Reading a nanobody interface with RsfS

A glutamate on a helix of the target, ribosomal silencing factor RsfS from Thermodesulfobacteriota, sits where the CDR2 and CDR3 loops of a nanobody binder meet. All structures and outcomes here are computed, and none comes from a binding experiment.

Target sequence: MSSRVKREALATKKTVLKPEDLARLMAQLALNKKVHDLVIIDVRGLSSYADFILVASARSARHVQGVADYLEEELYRENITPLGIEGTDEGQWVLMDYGDVVFHLFFEPVREFYDIEGLWMDATRIKPEDWGLVLAEPTEEDENK

Starting nanobody, numbered sequentially along its chain: QLQLVESGGGLVQPGGSLRLSCEASGFTVGSYAMGWYRQAPGKQRELVAYIFYSGFTIYADSVKGRFTISRDNAKNTVYLQMNSLRPEDTAIYYCAKSQGGYPSRSKNYWGKGTPVTVSS

Structure prediction before any mutation:
């Protein structure tokens, strides 16, 4: 975790995707890996750092790690690199900071202990269906995570 | 050797439809991000539609709701369905294989292009 985060932070590279397109891409990738309770928070005008905050849950620490690894790999194929990623080793709470979009991925029980969404109570929530996002169908692989 | 061959362009009336095809050889389209770009006279080449390795798609604002990018891995072909065509869609349309990042016009592998003219 920390060594990769240090290298990624030193290579501060702004993506050319519009913030909404990056958020939609990241949200869809997370849904492809069957995260639960995905919330998309529009913080434009409320934050000087990000345009969108994503919050989602996974069923186990290993599921959290798998989702985070998948997102990073898929985004890297498109030359989209993070400013920083924290928490992957433990799989309890992963923060994936891509500048315009920040993704908070939780092992499900940990999410309720931290109230990240409460920090943004005044922000607009976007429903995944309003962005045309498609939920992945359950598979037997989901039961192993 | 990598090759992209576009087809399906032509002359069409406003409100009409065209389907562009981009047949690839030398690589598998499903293993890469692919895009359709266009260039009108005197303008820079601009992105029209892009399909990521994952299958996720994005579109230029000017074509959202009218154009659809898709791929058929069995035929090794990428398509652009263009509906409700307008005169401002007139351009040479290029298929491109992404070479390591969305969107890089200077780093793509480009097809030869297929002209589309929308006029009354």
């Amino acid at each position: 975790m920390s060594s990769r985060v240090k290298r990624e932070a030193l290579a501060t590279k702004k993506t050319v995707l519009k913030p909404e397109d990056l958020a939609r891409l990241m949200a869809q990738l997370a849904l492809n890996k069957k995260v639960h309770d995905l919330v998309i928070i529009d913080v434009r005008g409320l934050s000087s750092y990000a345009d969108f905050i994503l919050v989602a849950s996974a069923r186990s620490a290993r599921h959290v790690q798998g989702v985070a690894d998948y997102l990073e790999e898929e985004l890297y194929r498109e030359n989209i690199t993070p400013l920083g990623i924290e928490g992957t080793d433990e799989g309890q709470w992963v923060l994936m900071d891509y500048g315009d979009v920040v993704f908070h991925l939780f092992f499900e029980p940990v999410r309720e202990f931290y109230d990240i969404e409460g920090l943004w109570m005044d922000a607009t929530r976007i429903k995944p269906e309003d962005w045309g996002l498609v939920l992945a169908e359950p598979t037997e692989e989901d039961e192993n995570k | 050797q990598l090759q992209l061959v576009e087809s399906g362009g032509g002359l069409v009336q406003p409100g009409g439809s065209l389907r562009l095809s981009c047949e690839a050889s030398g690589f598998t389209v499903g293993s890469y991000a692919m895009g359709w770009y266009r260039q009108a006279p005197g303008k820079q080449r601009e992105l029209v539609a892009y399909i990521f390795y994952s299958g996720f798609t994005i579109y230029a604002d000017s074509v959202k709701g009218r154009f659809t990018i898709s791929r058929d891995n069995a035929k090794n072909t990428v398509y652009l369905q263009m509906n409700s065509l307008r005169p401002e869609d007139t351009a040479i349309y290029y298929c491109a294989k992404s070479q390591g990042g969305y969107p890089s016009r200077s780093k793509n592998y480009w097809g030869k292009g297929t002209p589309v003219t929308v006029s009354s």

That glutamate is target Glu78. In CDR2, binder Tyr50 hydrogen-bonds to it and Phe52 rests against it, while Tyr102 in CDR3 pairs with its backbone. Each trial alters the working design, meaning the best nanobody so far.

Trial 1. What does Phe56Leu do in CDR2?

Result: Computed binding goes down. The phenylalanine lies against target Arg24, Leu25 and Gln28. The leucine variant cannot be placed reliably, so lost packing is only a possible cause.

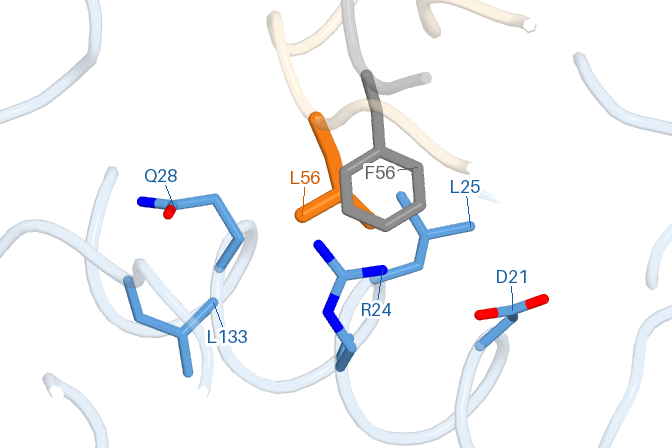
Phe56Leu near Arg24, Leu25 and Gln28, with the old side chain gray, the new one orange and target residues blue. Throughout, dashed lines are the polar contacts of just the one model drawn; the text follows the consensus of the predictions, so the two can differ.

Trial 2. How does a larger ring, Phe56Trp, fare?

Result: Computed binding goes down sharply. Tryptophan may be too bulky for the surface around target Leu25, but the pose is too uncertain to tell. Binder Phe56 stays.

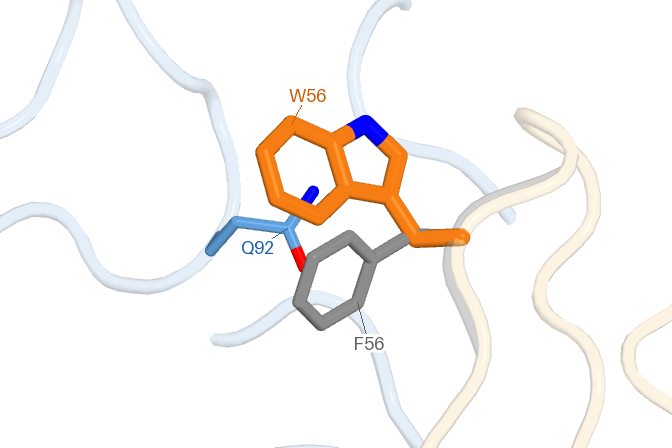
Phe56Trp near target Gln92, with the old binder laid onto the new pose.

Trial 3. What follows from Pro103Ile in CDR3?

Result: Computed binding goes up, and the substitution is kept. Proline touches target Val16, whereas isoleucine meets target Lys14. Binder Tyr102 gains a backbone hydrogen bond to target Glu78, although binder Lys64 nears the similarly charged target Lys18. Removing proline's rigid ring may let the loop settle better.

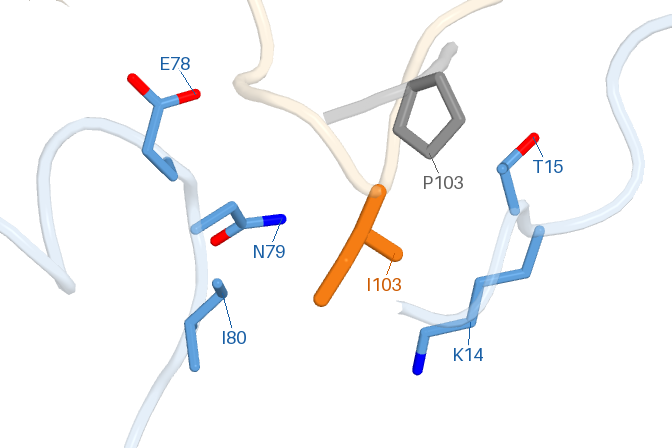
Pro103Ile near target Lys14, Thr15 and Glu78, with the old binder laid onto the new pose.

Trial 4. What happens with Ser54Val in CDR2?

Result: Valine joins the working design as computed binding goes up. Serine only grazes target Leu25, Leu29 and Glu74, while valine sits against the latter two. Its branched, nonpolar side chain probably fills space that serine leaves open.

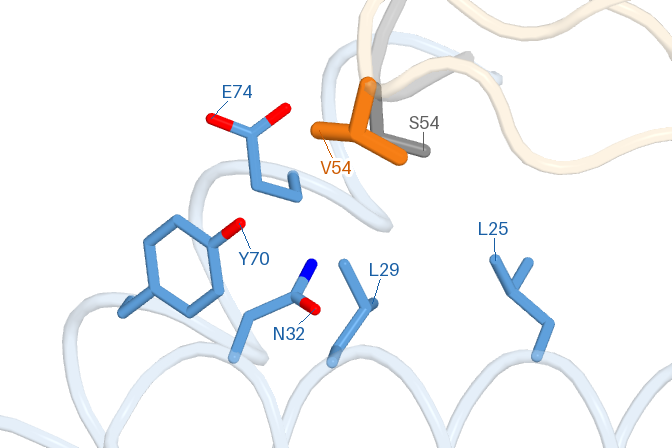
Ser54Val beside target Leu25, Leu29 and Glu74.

Trial 5. How does Tyr53Arg affect the same loop?

Result: Computed binding goes up, so arginine is carried forward. Like tyrosine, it leans on target Arg77, but it adds a salt bridge to target Glu74. That attraction appears to outweigh the cost of bringing the arginines together.

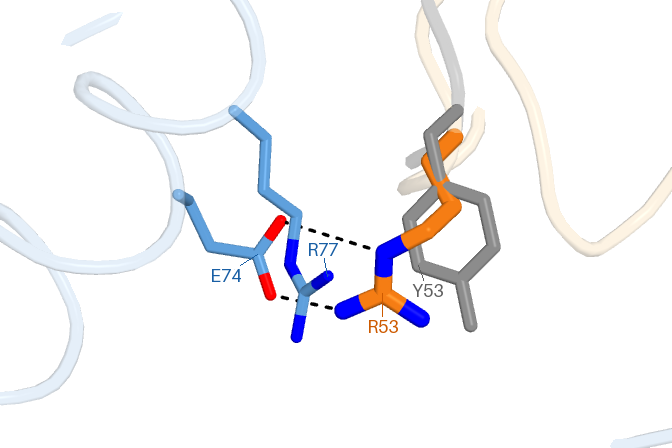
Tyr53Arg with target Glu74 and Arg77.

Trial 6. What comes of the polar substitution Phe56Asn?

Result: Computed binding goes down. Asparagine still reaches target Leu25 but gives up the ring's contacts with target Arg24 and Gln28. A short amide seems a poor cover for this patch.

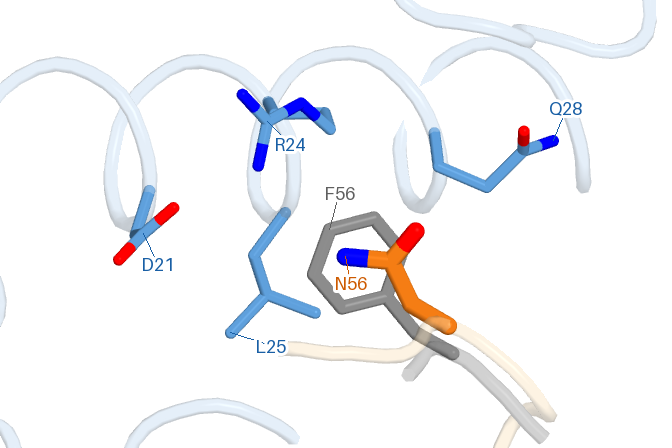
Phe56Asn near target Arg24, Leu25 and Gln28.

Trial 7. What does Thr57Gln do in CDR2?

Result: Computed binding holds about level, and threonine stays. Either residue merely brushes target Arg24, so the longer side chain apparently adds little.

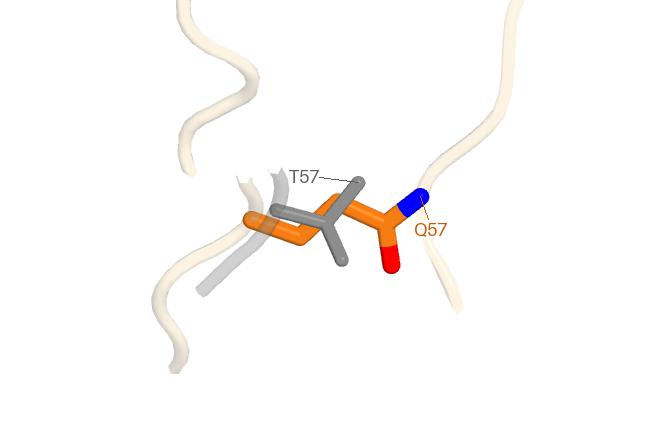
Thr57Gln, with no target residue close enough to draw.

Trial 8. How does Gly101Ile fare in CDR3?

Result: Computed binding goes up, and isoleucine is adopted. Glycine hardly meets target Arg77, Glu78 and Asn79. In a shifted pose, isoleucine nestles against target Leu17 and Ile80 and hydrogen-bonds through its backbone to target Glu78. Binder Tyr102 gains contact with target Asn79 and Ile80 but loses a backbone hydrogen bond to Glu78, and binder Ile103 leaves target Thr15. The added nonpolar packing plausibly helps offset those losses.

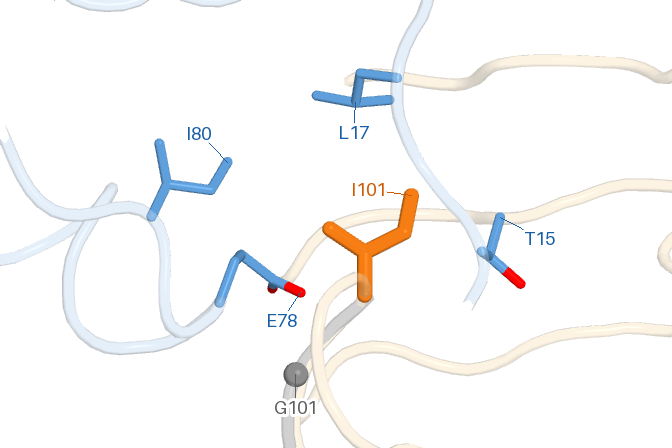
Gly101Ile near target Leu17, Glu78 and Ile80, with the old binder laid onto the new pose.

Trial 9. What happens when Val54Tyr in CDR2 accompanies Ser106Glu in CDR3?

Result: Computed binding goes down steeply, and neither is kept. Beforehand, the valine contacts target Leu29 and Glu74, and the serine has no lasting partner. No dependable pose emerges afterward, and the blame cannot be assigned to either substitution.

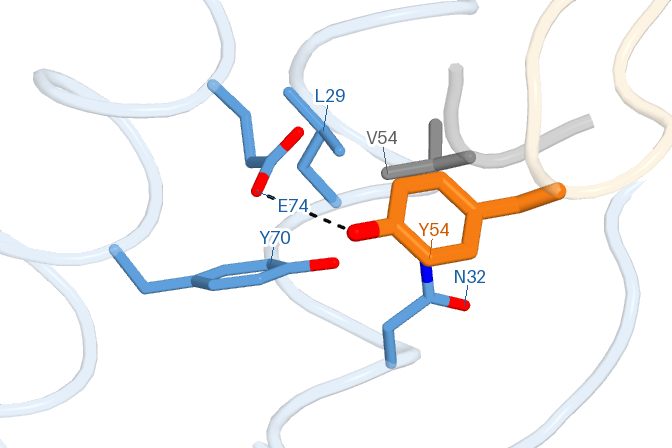
Val54Tyr near target Leu29, Asn32, Tyr70 and Glu74.

Trial 10. What is the effect of Arg53Gln?

Result: Computed binding goes down a long way. Glutamine hydrogen-bonds to target Arg77, but the salt bridge to target Glu74 disappears, and binder Tyr102 loses its packing against target Val16 and Leu17. A neutral hydrogen bond seems unable to replace the charge pair.

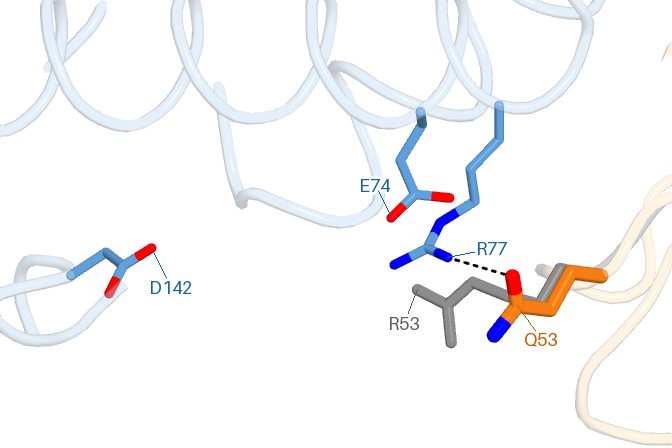
Arg53Gln with target Glu74, Arg77 and Asp142.

Trial 11. And what of Arg53Phe?

Result: Here too, computed binding goes down sharply, so arginine remains. Phenylalanine cannot form a salt bridge with target Glu74, which fits the previous trial, though this variant's own contacts are uncertain.

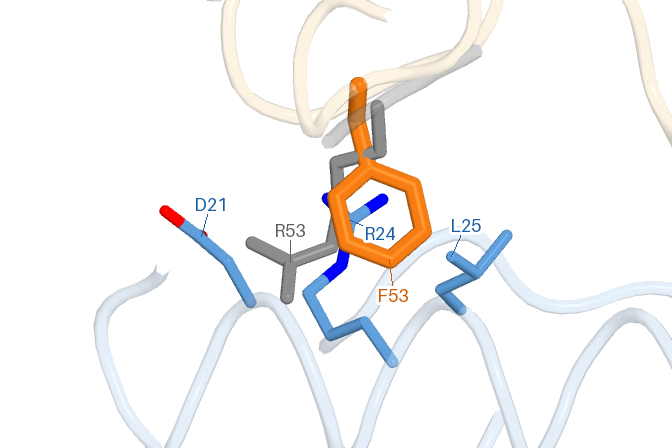
Arg53Phe near target Asp21, Arg24 and Leu25, with the old binder laid onto the new pose.

Trial 12. What happens when Phe56Leu in CDR2 accompanies Tyr102Gln in CDR3?

Result: Computed binding goes up, and both enter the working design. Leucine holds target Arg24 and Leu25 but not Gln28. Glutamine lets go of target Val16 while preserving tyrosine's packing against target Leu17, Asn79 and Ile80 and its hydrogen bonds to the Leu17 and Glu78 backbones.

Elsewhere, binder Thr57 gains a backbone hydrogen bond to target Arg24, and binder Arg105 settles against target Lys13. Binder Val54 and Ile101 lose touch with target Glu74 and Ile80, respectively. Phe56Leu alone is unfavorable in trial 1, so its effect may depend on its surroundings, and neither substitution can take sole credit.

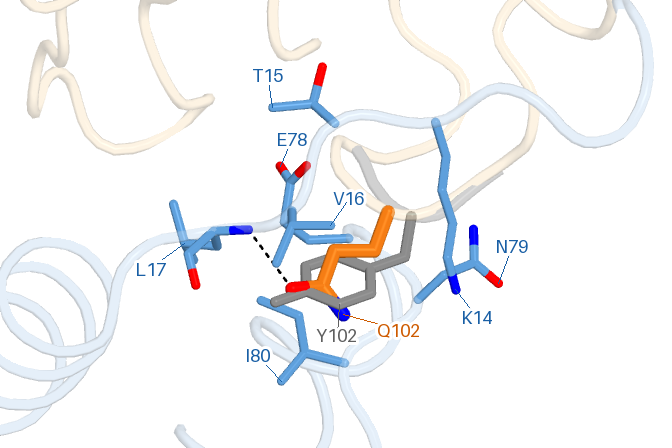
Tyr102Gln among target Val16, Leu17, Glu78, Asn79 and Ile80.

Trial 13. What does Ser98Asp do in CDR3?

Result: Computed binding goes down. Serine skims target Glu78, whereas aspartate finds no stable contact, and binder Arg105 loses its backbone hydrogen bond and packing with target Lys13. Repulsion from the glutamate may unsettle the loop.

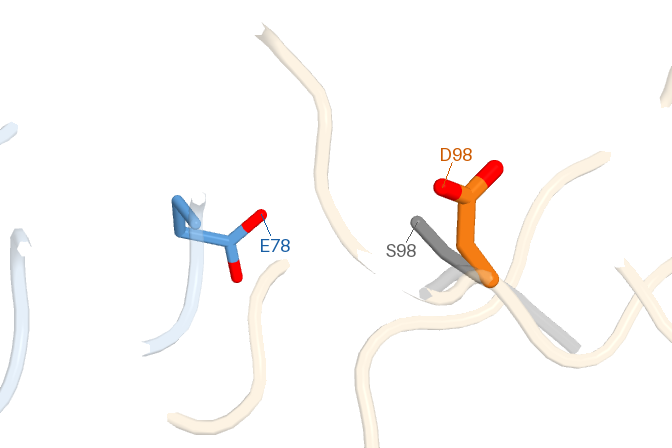
Ser98Asp near target Glu78.

Trial 14. How does Ser106Thr fare farther along CDR3?

Result: Computed binding is essentially unchanged. Neither residue engages the target consistently, and serine is retained.

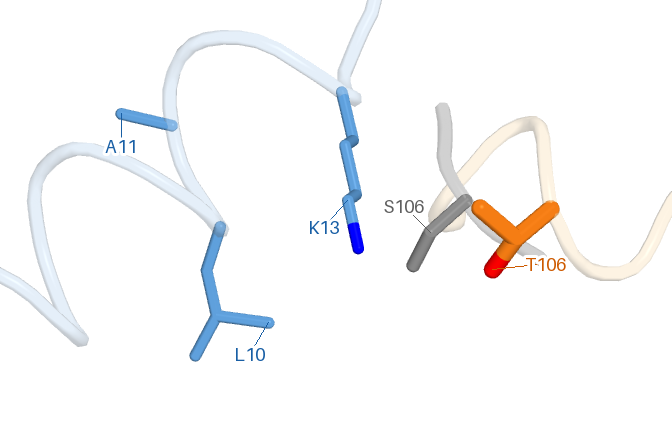
Ser106Thr near target Leu10, Ala11 and Lys13.

Trial 15. What follows from Phe52His in CDR2?

Result: Computed binding goes down by a wide margin. Histidine keeps the contacts with target Leu25 and Glu78 and even hydrogen-bonds to the latter. However, that glutamate loses its packing with binder Tyr50 and its backbone pairing with binder Ile101. A polar ring may disturb this junction, even though binder Lys64 no longer crowds target Lys18.

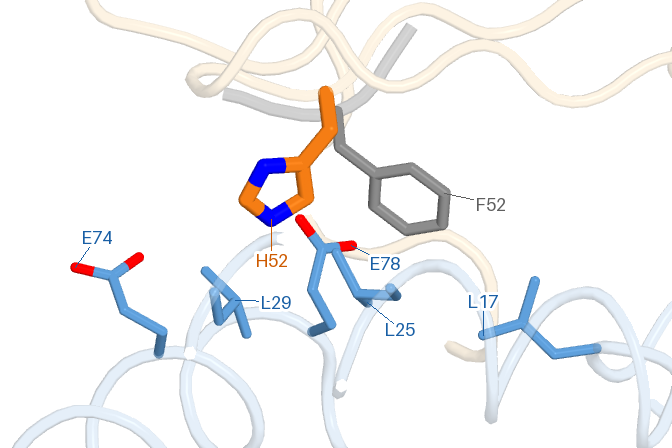
Phe52His among target Leu17, Leu25, Leu29 and Glu78.

Trial 16. What is the effect of Val54Phe?

Result: Valine stays, because computed binding goes down. The ring reaches target Leu25 and Gln28 as well as valine's partner Leu29, and binder Leu56 also gains Gln28. These added contacts do not explain the decline, although the bulk may strain the fit.

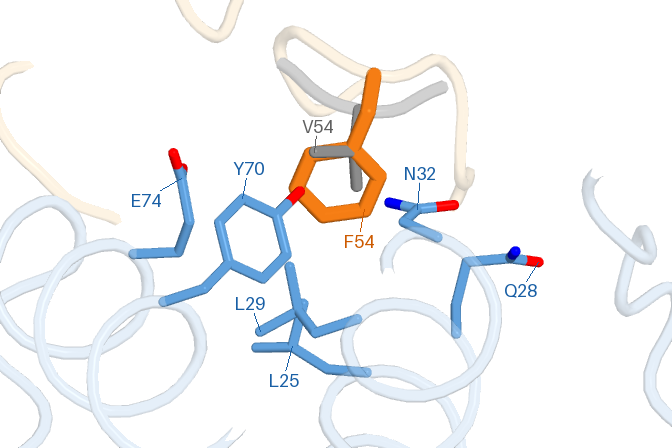
Val54Phe beside target Leu25, Gln28 and Leu29.

Trial 17. What does Arg105Ile do in CDR3?

Result: Computed binding stays about the same, and arginine is kept. Both residues rest on target Lys13 and pair with its backbone. Isoleucine also reaches target Leu10, and binder Ile101 regains target Ile80, without evident benefit. The backbone may matter more than the side chain here.

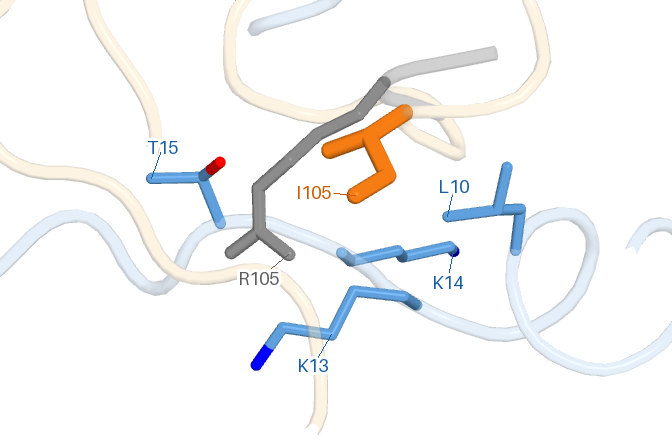
Arg105Ile near target Leu10 and Lys13.

The best design overall is that of trial 12, carrying Tyr53Arg, Ser54Val, Phe56Leu, Gly101Ile, Tyr102Gln and Pro103Ile. Its computed binding is far above that of the start, and its interface is confidently predicted.

Final sequence: QLQLVESGGGLVQPGGSLRLSCEASGFTVGSYAMGWYRQAPGKQRELVAYIFRVGLTIYADSVKGRFTISRDNAKNTVYLQMNSLRPEDTAIYYCAKSQGIQISRSKNYWGKGTPVTVSS

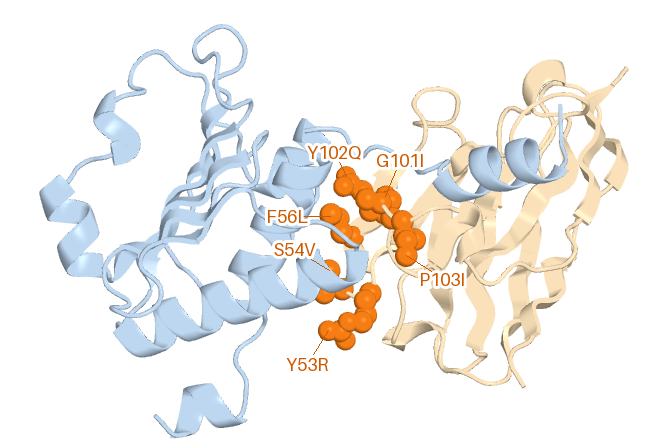
The whole final complex, with the target pale blue, the binder pale orange and side chains that differ from the start as orange spheres.

Against RsfS, the predictions favor a binder that surrounds target Glu78 and covers the nearby leucines. In CDR2, that means keeping the Tyr50 hydrogen bond, a nonpolar ring at 52, arginine at 53 facing target Glu74, and compact valine at 54 against target Leu29. Binder position 56 suits a hydrophobic side chain over target Leu25, either phenylalanine or, alongside binder Gln102, leucine. In CDR3, they favor isoleucines at 101 and 103, a side chain at 102 that hydrogen-bonds to the target Leu17 backbone, and backbone pairing with target Glu78 and Lys13. They disfavor histidine at binder position 52, neutral replacements for Arg53, a large ring at 54, tryptophan or asparagine at 56, and aspartate at 98.